Designing a minibinder for the HK97-gp10 phage tail component

The target is bacteriophage HK97-gp10, a tail component from an uncultured Caudovirales phage.

Target sequence: MSAVVEKKKAFTKNQCHNIYVEAYEAGMKAGNEVGVPKFVVGDAIGLSNEIDYTKPTFIMDGLCGFAWVNIKPARGAFVNYLKSRQVGSNGYYGGFEIWVREFGQSVDRKTAFARAFADVLNKYGINASVGSRLD

Starting binder sequence: QEPLITVRIRAASGRSFEVEIPESLRADERAFVNRLIVANRDLQIAAGAPEDDRLVFSFELDGRRRVVRLI

Predicted starting complex, target first:
């Protein structure tokens, strides 16, 4: 019997899981490896530009911002898989958006995550792009 | 339009600028400082300032002097 020519190129659930794990691991590796400037913020000592370390301080791990992966179109086996795992959401301007929750507020680390994640998706023919913005 | 406050930033060299920041960011110090770091970098570059003026600066908010420093 002849096979159906349009026999689907749809990914199975197991294939989607494997793609997701690979993309996530690549994202975490890239986010951890990117070098970012760090800033310390604190109270000044008198009129100087020296920080009083006897008082509370905090550190910024690079600049603060957001990053996301956008999958277009917002449909297909991989998008359905993501929905079943409660990962991502439909974007207001189209596509399916995965906002990076990892790396606190570090825009550089989040963007590195998103780019590595999207690169894996594109390797498997899932059309993915990266967005980012400062806070 | 969202209310703005004026913040003076001052580099170690004495160079200073005033920037307008959304008042709502007063409660979110990380976002507030994020805006100041970007503004300081851009303004010091436009002024032709030495690199150190981009790496450390102070600002005053609510009567307190705060310092931001690259480490």
């Amino acid at each position: 019997m002849s096979a159906v020519v349009e026999k689907k190129k749809a990914f199975t659930k197991n294939q989607c899981h494997n793609i997701y794990v690979e993309a996530y691991e690549a994202g975490m590796k890239a986010g951890n490896e990117v070098g970012v400037p760090k800033f310390v913020v604190g109270d000044a000592i008198g009129l100087s530009n020296e920080i009083d370390y006897t008082k509370p301080t905090f550190i910024m791990d690079g600049l603060c911002g957001f990053a996301w992966v956008n999958i277009k179109p917002a449909r297909g086996a991989f998008v359905n898989y993501l929905k079943s795992r409660q990962v991502g959401s439909n974007g207001y301007y189209g596509g399916f958006e995965i906002w990076v929750r990892e790396f606190g507020q570090s825009v550089d680390r989040k963007t590195a995550f998103a780019r590595a994640f999207a690169d894996v998706l594109n390797k498997y023919g899932i059309n993915a792009s990266v967005g980012s913005r400062l806070d | 339009q969202e209310p703005l406050i004026t913040v003076r930033i001052r580099a170690a060299s004495g160079r200073s600028f005033e920037v307008e920041i959304p008042e709502s960011l007063r409660a979110d110090e990380r976002a507030f400082v994020n805006r100041l770091i970007v503004a300081n970098r851009d303004l010091q570059i436009a002024a032709g300032a030495p690199e150190d003026d981009r790496l450390v600066f102070s600002f005053e908010l609510d009567g307190r002097r705060r310092v931001v420093r690259l480490i």

All structures and effects on binding described here are computed predictions, not measurements.

Do the binder substitutions V33I and R69H enhance binding? Val33 rests against target Val41 and Met60, while Arg69 hydrogen-bonds to the backbone of target Val40 and Asn49 and forms a salt bridge with target Glu50. No, predicted binding is essentially unaltered, and the starting design remains the running best. Ile33 keeps the same partners, and His69 keeps the hydrogen bonds while trading Glu50 for target Ile51, suggesting that the salt bridge is dispensable.

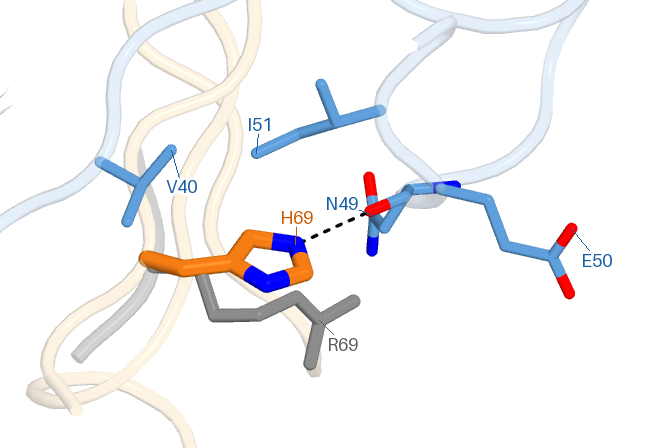
R69H, with the old side chain in gray, the new one in orange, and target Val40, Asn49, Glu50 and Ile51 in blue. Each close-up shows one of several predicted models, with close polar atoms joined by dashes; only those that persist from model to model count as bonds in the text.

Binder Arg66 lies against target Gly42 and Asp43, pairing with the latter's charge. Does binding rise after R66I? No, the prediction stays flat. Ile66 only grazes target Val41, Gly42 and Ala44, so the arginine's contacts probably add little.

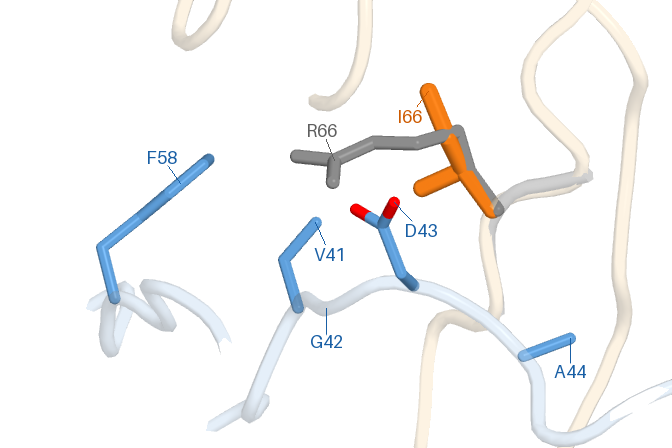
R66I beside target Val41, Gly42, Asp43 and Ala44.

This candidate combines R69Q, at the arginine paired with target Glu50, and I71V, where isoleucine contacts target Lys38 and Val40. Does it retain, exceed or fall short of the running best's binding? It is predicted to retain it. Val71 keeps the isoleucine's contacts, and Gln69 keeps only its backbone bond to target Val40. Bonds between backbones need no particular side chain, which may explain the tolerance.

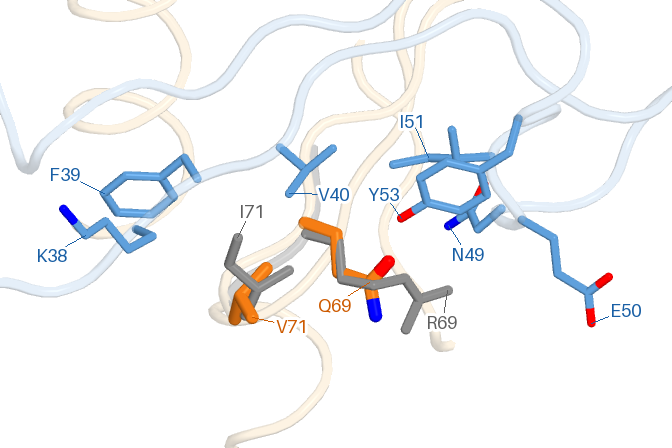
R69Q and I71V near target Lys38, Val40, Asn49 and Glu50.

Binder Asn34 nestles against target Leu63 and Cys64 and hydrogen-bonds to the backbone of Cys64 and Asp135, while binder Ser58 hardly reaches target Asn49. Is binding lost with N34K and S58Y? Yes, predicted binding declines. Tyr58 leans on Asn49, but Lys34 only brushes target Met60 and Asp135, and neighbouring helix contacts loosen. Losing the asparagine's bonds is the likelier cause, though the substitutions are not tested separately.

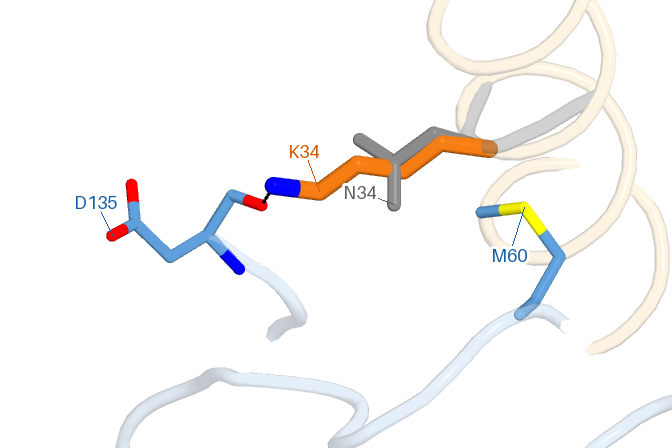
N34K near target Met60 and Asp135, with the old binder laid onto the new pose.

Do R10Y and R69I undermine what the running best does well? Binder Arg10 skims target Asn49, and binder Arg69 reaches both Asn49 and Glu50. No, the candidate keeps pace in the prediction. Tyr10 remains peripheral, while Ile69 keeps the backbone bond to target Val40 and meets target Ile51. Position 69 again appears to need no charge.

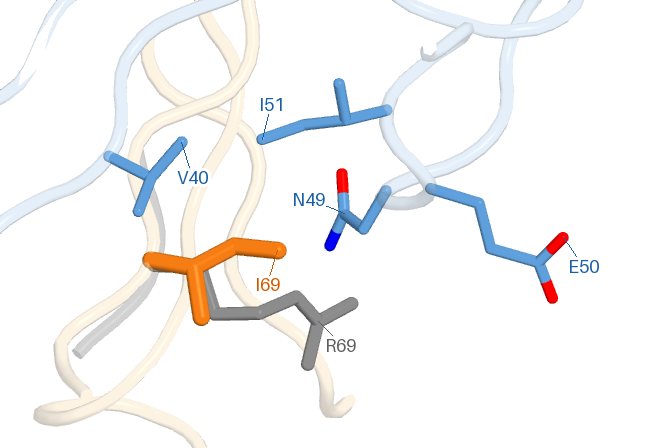
R69I among target Val40, Asn49, Glu50 and Ile51.

Binder Glu20 has no lasting target contact, and binder Val33 touches target Val41 and Met60. Do E20P and V33I enhance binding? No, modelled binding is much the same. Pro20 makes no lasting contact either, and Ile33 meets the same hydrophobic patch, which seems to accept either branched side chain.

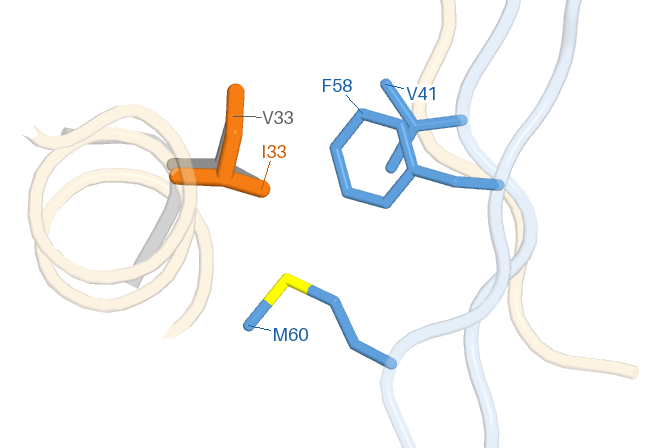
V33I beside target Val41, Phe58 and Met60.

Does binding rise after R30Q and R65Q? Binder Arg30 rests on target Phe58 and bonds to the backbone of target Ile59, while binder Arg65 contacts target Ala44 and hydrogen-bonds along the target loop from Gly46 to Asn49. No, computed binding stays level. Gln30 still meets Phe58, and Gln65 holds only Ala44. The lost hydrogen bonds may be worth little because water can replace them.

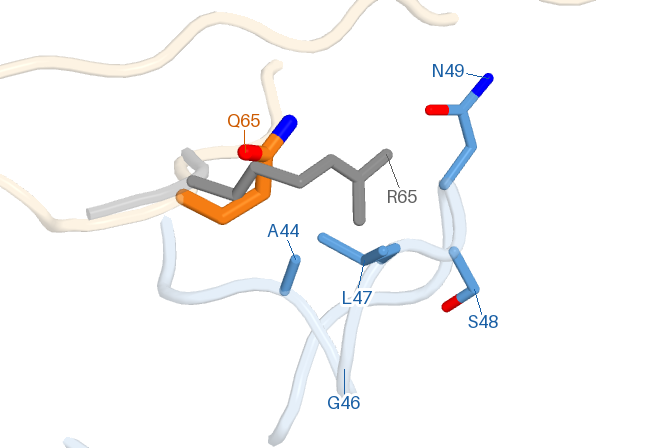
R65Q beside target Ala44 and the loop from Gly46 to Asn49.

R65D reverses the charge of that same loop-binding arginine. Does this candidate match, exceed or fall short of the running best? It is predicted to match it. Asp65 keeps just the backbone bond to target Ala44, suggesting that strand pairing matters more here than the side chain's reach.

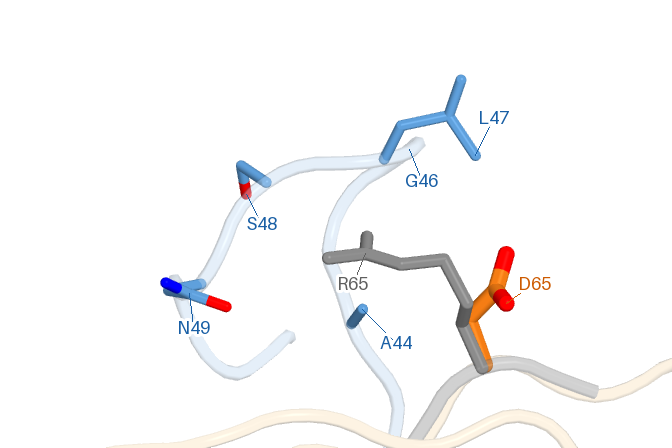
R65D with target Ala44, Gly46, Leu47, Ser48 and Asn49.

Is binding lost with R66F, which replaces an arginine salt-bridged to target Asp43? No, it is preserved in the prediction. Phe66 lies against target Gly42 and Asp43, and binder Val33 gains contact with target Phe58. The charge pair again looks optional.

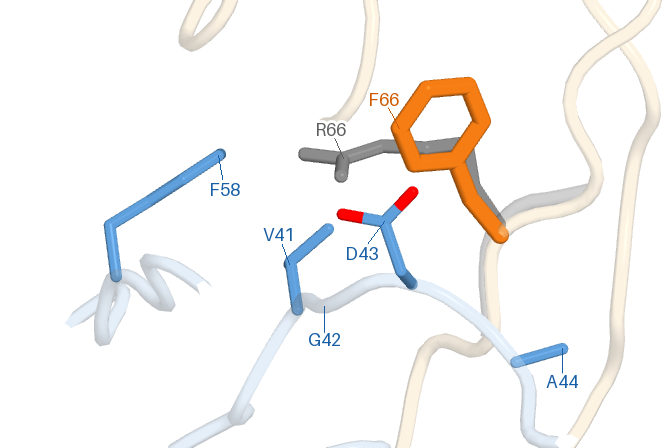
R66F near target Gly42, Asp43 and Phe58.

Binder Glu29, in the second helix, leans on target Phe58. Does E29M undermine the running best? No, predicted binding keeps pace. Met29 touches the same ring, and although methionine generally suits aromatic neighbours, the glutamate's carbon chain may already serve as well.

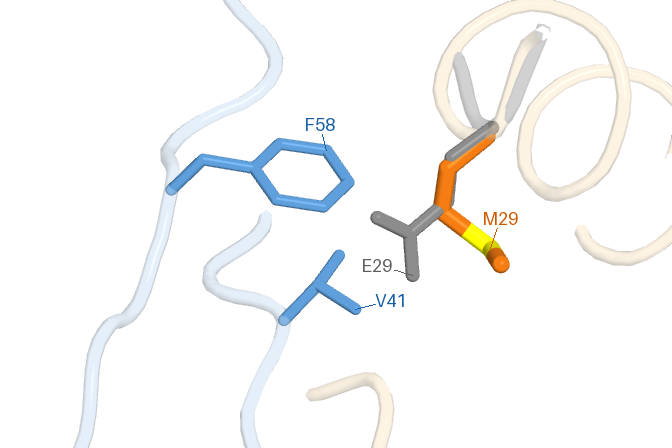
E29M beside target Val41 and Phe58.

Does R41K, at a helix arginine that only grazes target Leu63, enhance binding? No, expected binding is unaltered, and the starting design is still the running best. Lys41 makes no persistent target contact, so this conservative swap probably has little to disturb.

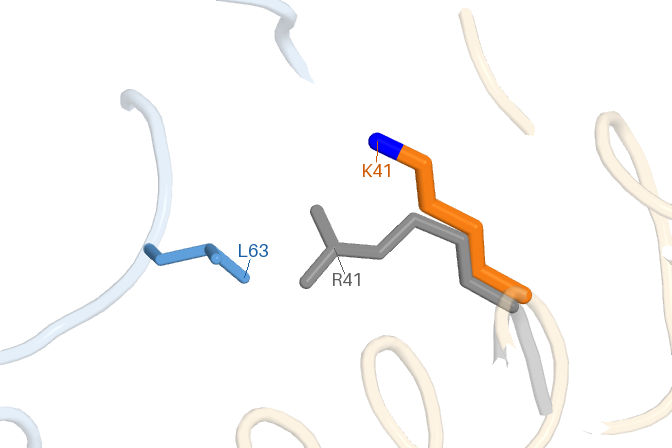
R41K near target Leu63.

Binder Ala31, also in the second helix, scarcely reaches target Asp135. Does binding rise after A31V? Yes, predicted binding rises, and this candidate becomes the running best. Val31 settles against Asp135, and binder Asp28 no longer sits close to that like charge. The larger side chain plausibly fills a gap, with reduced repulsion perhaps helping.

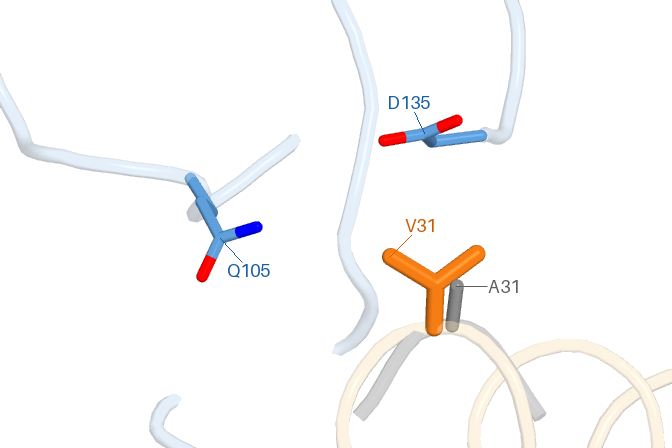
A31V beside target Gln105 and Asp135.

Binder Arg30 engages target Phe58 and Ile59, and binder Ile71 contacts target Lys38 and Val40. With R30S and I71Q, does binding match, exceed or fall short of the running best's? It is predicted to exceed it, and both substitutions are carried forward. Ser30 lightly touches target Phe58, Met60, Cys64 and Gln105, while Gln71 keeps the backbone bond to Lys38 and the contact with Val40. A smaller residue might let the helix seat better, but the contacts neither explain the gain nor assign it to one substitution.

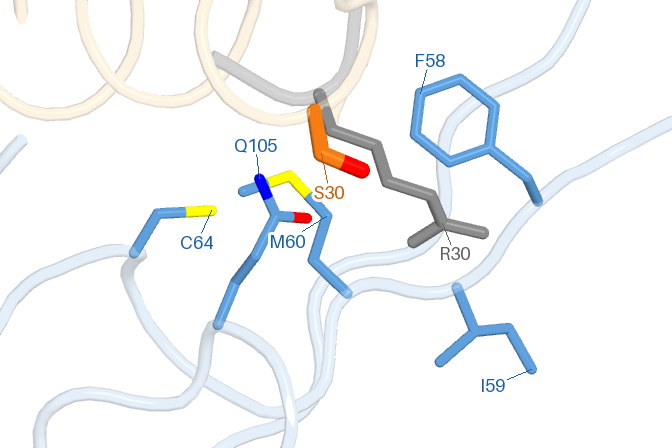
R30S among target Phe58, Ile59, Met60, Cys64 and Gln105.

Is binding lost with R35E and L70A? Binder Arg35 lies against target Asp135 and bonds to its backbone, while binder Leu70 covers target Pro37 and Phe39. Yes, modelled binding declines. Glu35 hardly meets Asp135, and Ala70 keeps only Phe39. Placing an acid beside an acid may be costly, though the reduced hydrophobic contact could also contribute.

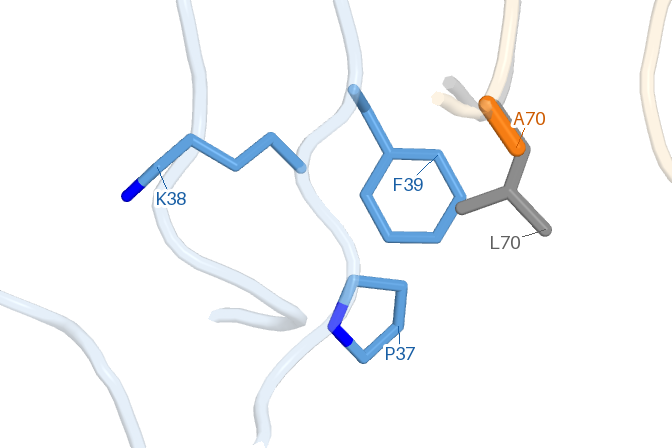
L70A beside target Pro37, Lys38 and Phe39.

Binder Glu29 touches target Phe58, and binder Arg66, now without its salt bridge, lies along target Gly42 and Asp43. Do E29M and R66S undermine the running best? No, the candidate is predicted to keep pace, and neither is adopted. Met29 retains Phe58 and Ser66 makes only glancing contacts, consistent with the earlier tolerance at both positions.

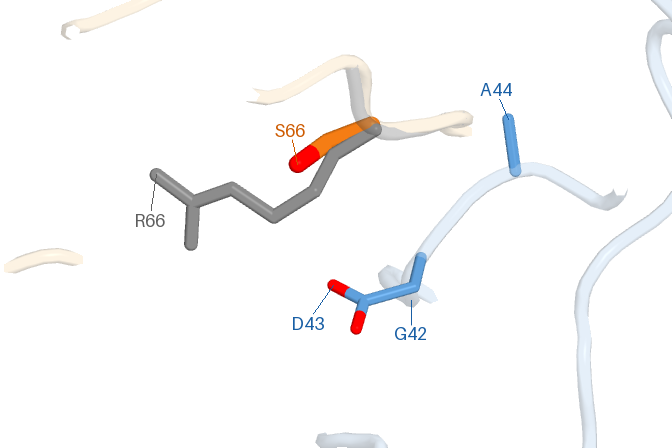
R66S near target Gly42, Asp43 and Ala44.

Do R41L and R65F enhance binding? Binder Arg41 brushes target Leu63 and Leu134, and binder Arg65 hydrogen-bonds to the target's Gly46 to Asn49 loop. No, they reduce predicted binding. Leu41 has no stable target contact, and Phe65 keeps target Ala44 and Leu47 but loses the side-chain hydrogen bonds. Glutamate's shorter relative aspartate, like glutamine, shed those bonds without penalty, so their loss alone is a poor explanation, and the cause remains unclear.

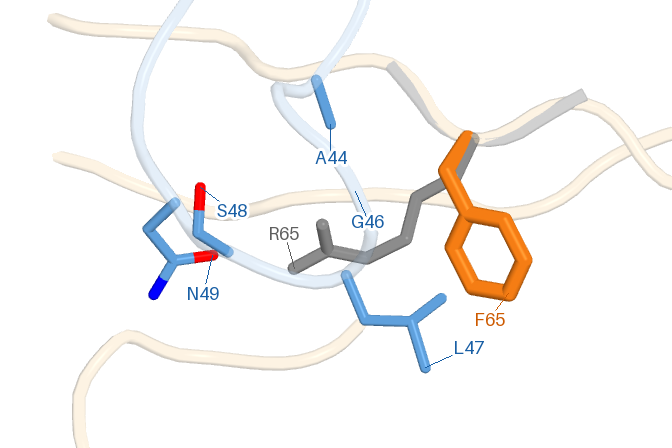
R65F beside target Ala44, Leu47 and Asn49.

Binder Asn34 bonds to the backbone of target Cys64 and Asp135, and binder Leu70 rests on target Pro37 and Phe39. Does binding rise after N34T and L70P? Yes, it rises in the prediction, and both join the running best. Thr34 keeps the Cys64 bond and sits against target Leu63 and Cys64, while Pro70 only skims target Lys38 and Phe39. Binder Val31, Arg69 and Gln71 gain contacts with target Cys64, Ile51 and Ile59, respectively. The binder may have settled into a better fit, but neither substitution can be credited alone.

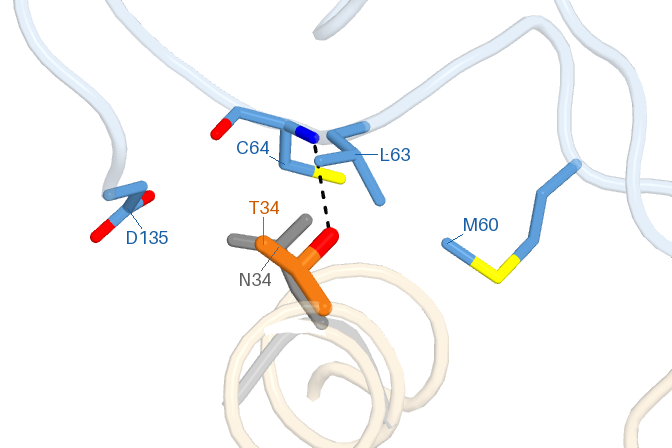
N34T among target Met60, Leu63, Cys64 and Asp135.

T34I replaces the threonine that touches target Leu63 and hydrogen-bonds to target Cys64. Does this candidate retain, exceed or fall short of the running best's binding? It is predicted to fall far short. Ile34 contacts target Met60 and Cys64 but makes no hydrogen bond. Binder Val31 also loses target Cys64 and Asp135, and binder Asp28 loses its bond to target Gln105. A bulkier side chain without a hydroxyl probably unseats this part of the helix.

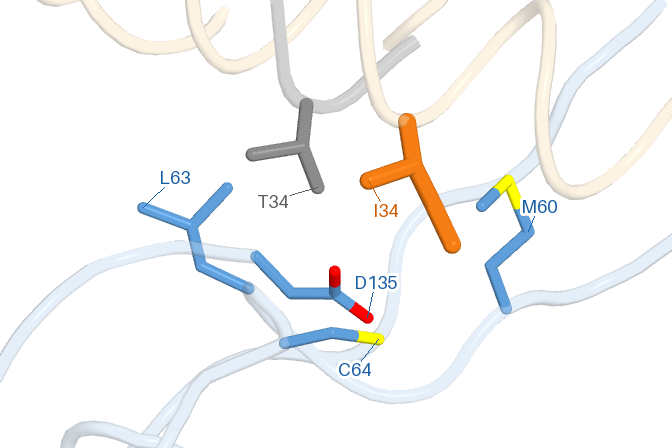
T34I among target Met60, Leu63, Cys64 and Asp135.

The best design overall carries R30S, A31V, N34T, L70P and I71Q. It is predicted to bind far better than the starting design, with a confidently modelled interface.

Final binder sequence: QEPLITVRIRAASGRSFEVEIPESLRADESVFVTRLIVANRDLQIAAGAPEDDRLVFSFELDGRRRVVRPQ

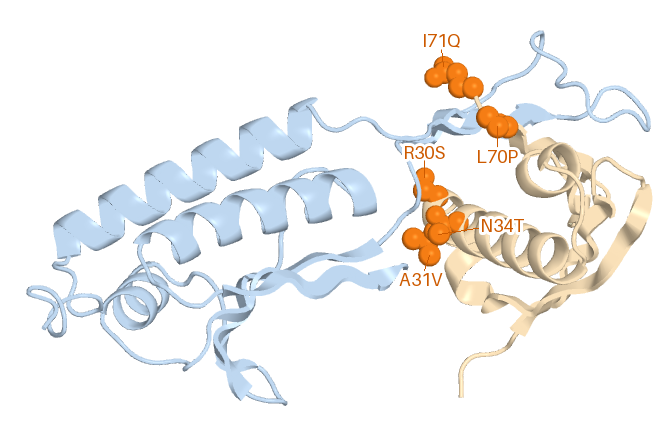
The final complex, with the target in pale blue, the binder in pale orange and the side chains that differ from the start as orange spheres.

What does this target want from a binder? The predictions favor a helix fitted closely against target Met60, Leu63, Cys64 and Asp135. Binder position 34 does best with a compact polar side chain, threonine or asparagine, that can bond to the Cys64 backbone. Valine at 31 is the only gain traced to a single substitution. Binder Val33 and Ile37 supply hydrophobic contact, and binder Arg35 meets target Asp135. Serine at 30, proline at 70 and glutamine at 71 are favored only as members of paired substitutions.

The predictions also favor a binder strand whose positions 65, 67, 69 and 71 pair with the backbone of target Ala44, Gly42, Val40 and Lys38. Side chains at 66 and 69 can vary widely, and their salt bridges appear optional. The clearest thing to avoid is isoleucine at 34. Lysine at 34, glutamate at 35, and leucine at 41 combined with phenylalanine at 65 are also suspect, though that evidence comes from paired substitutions.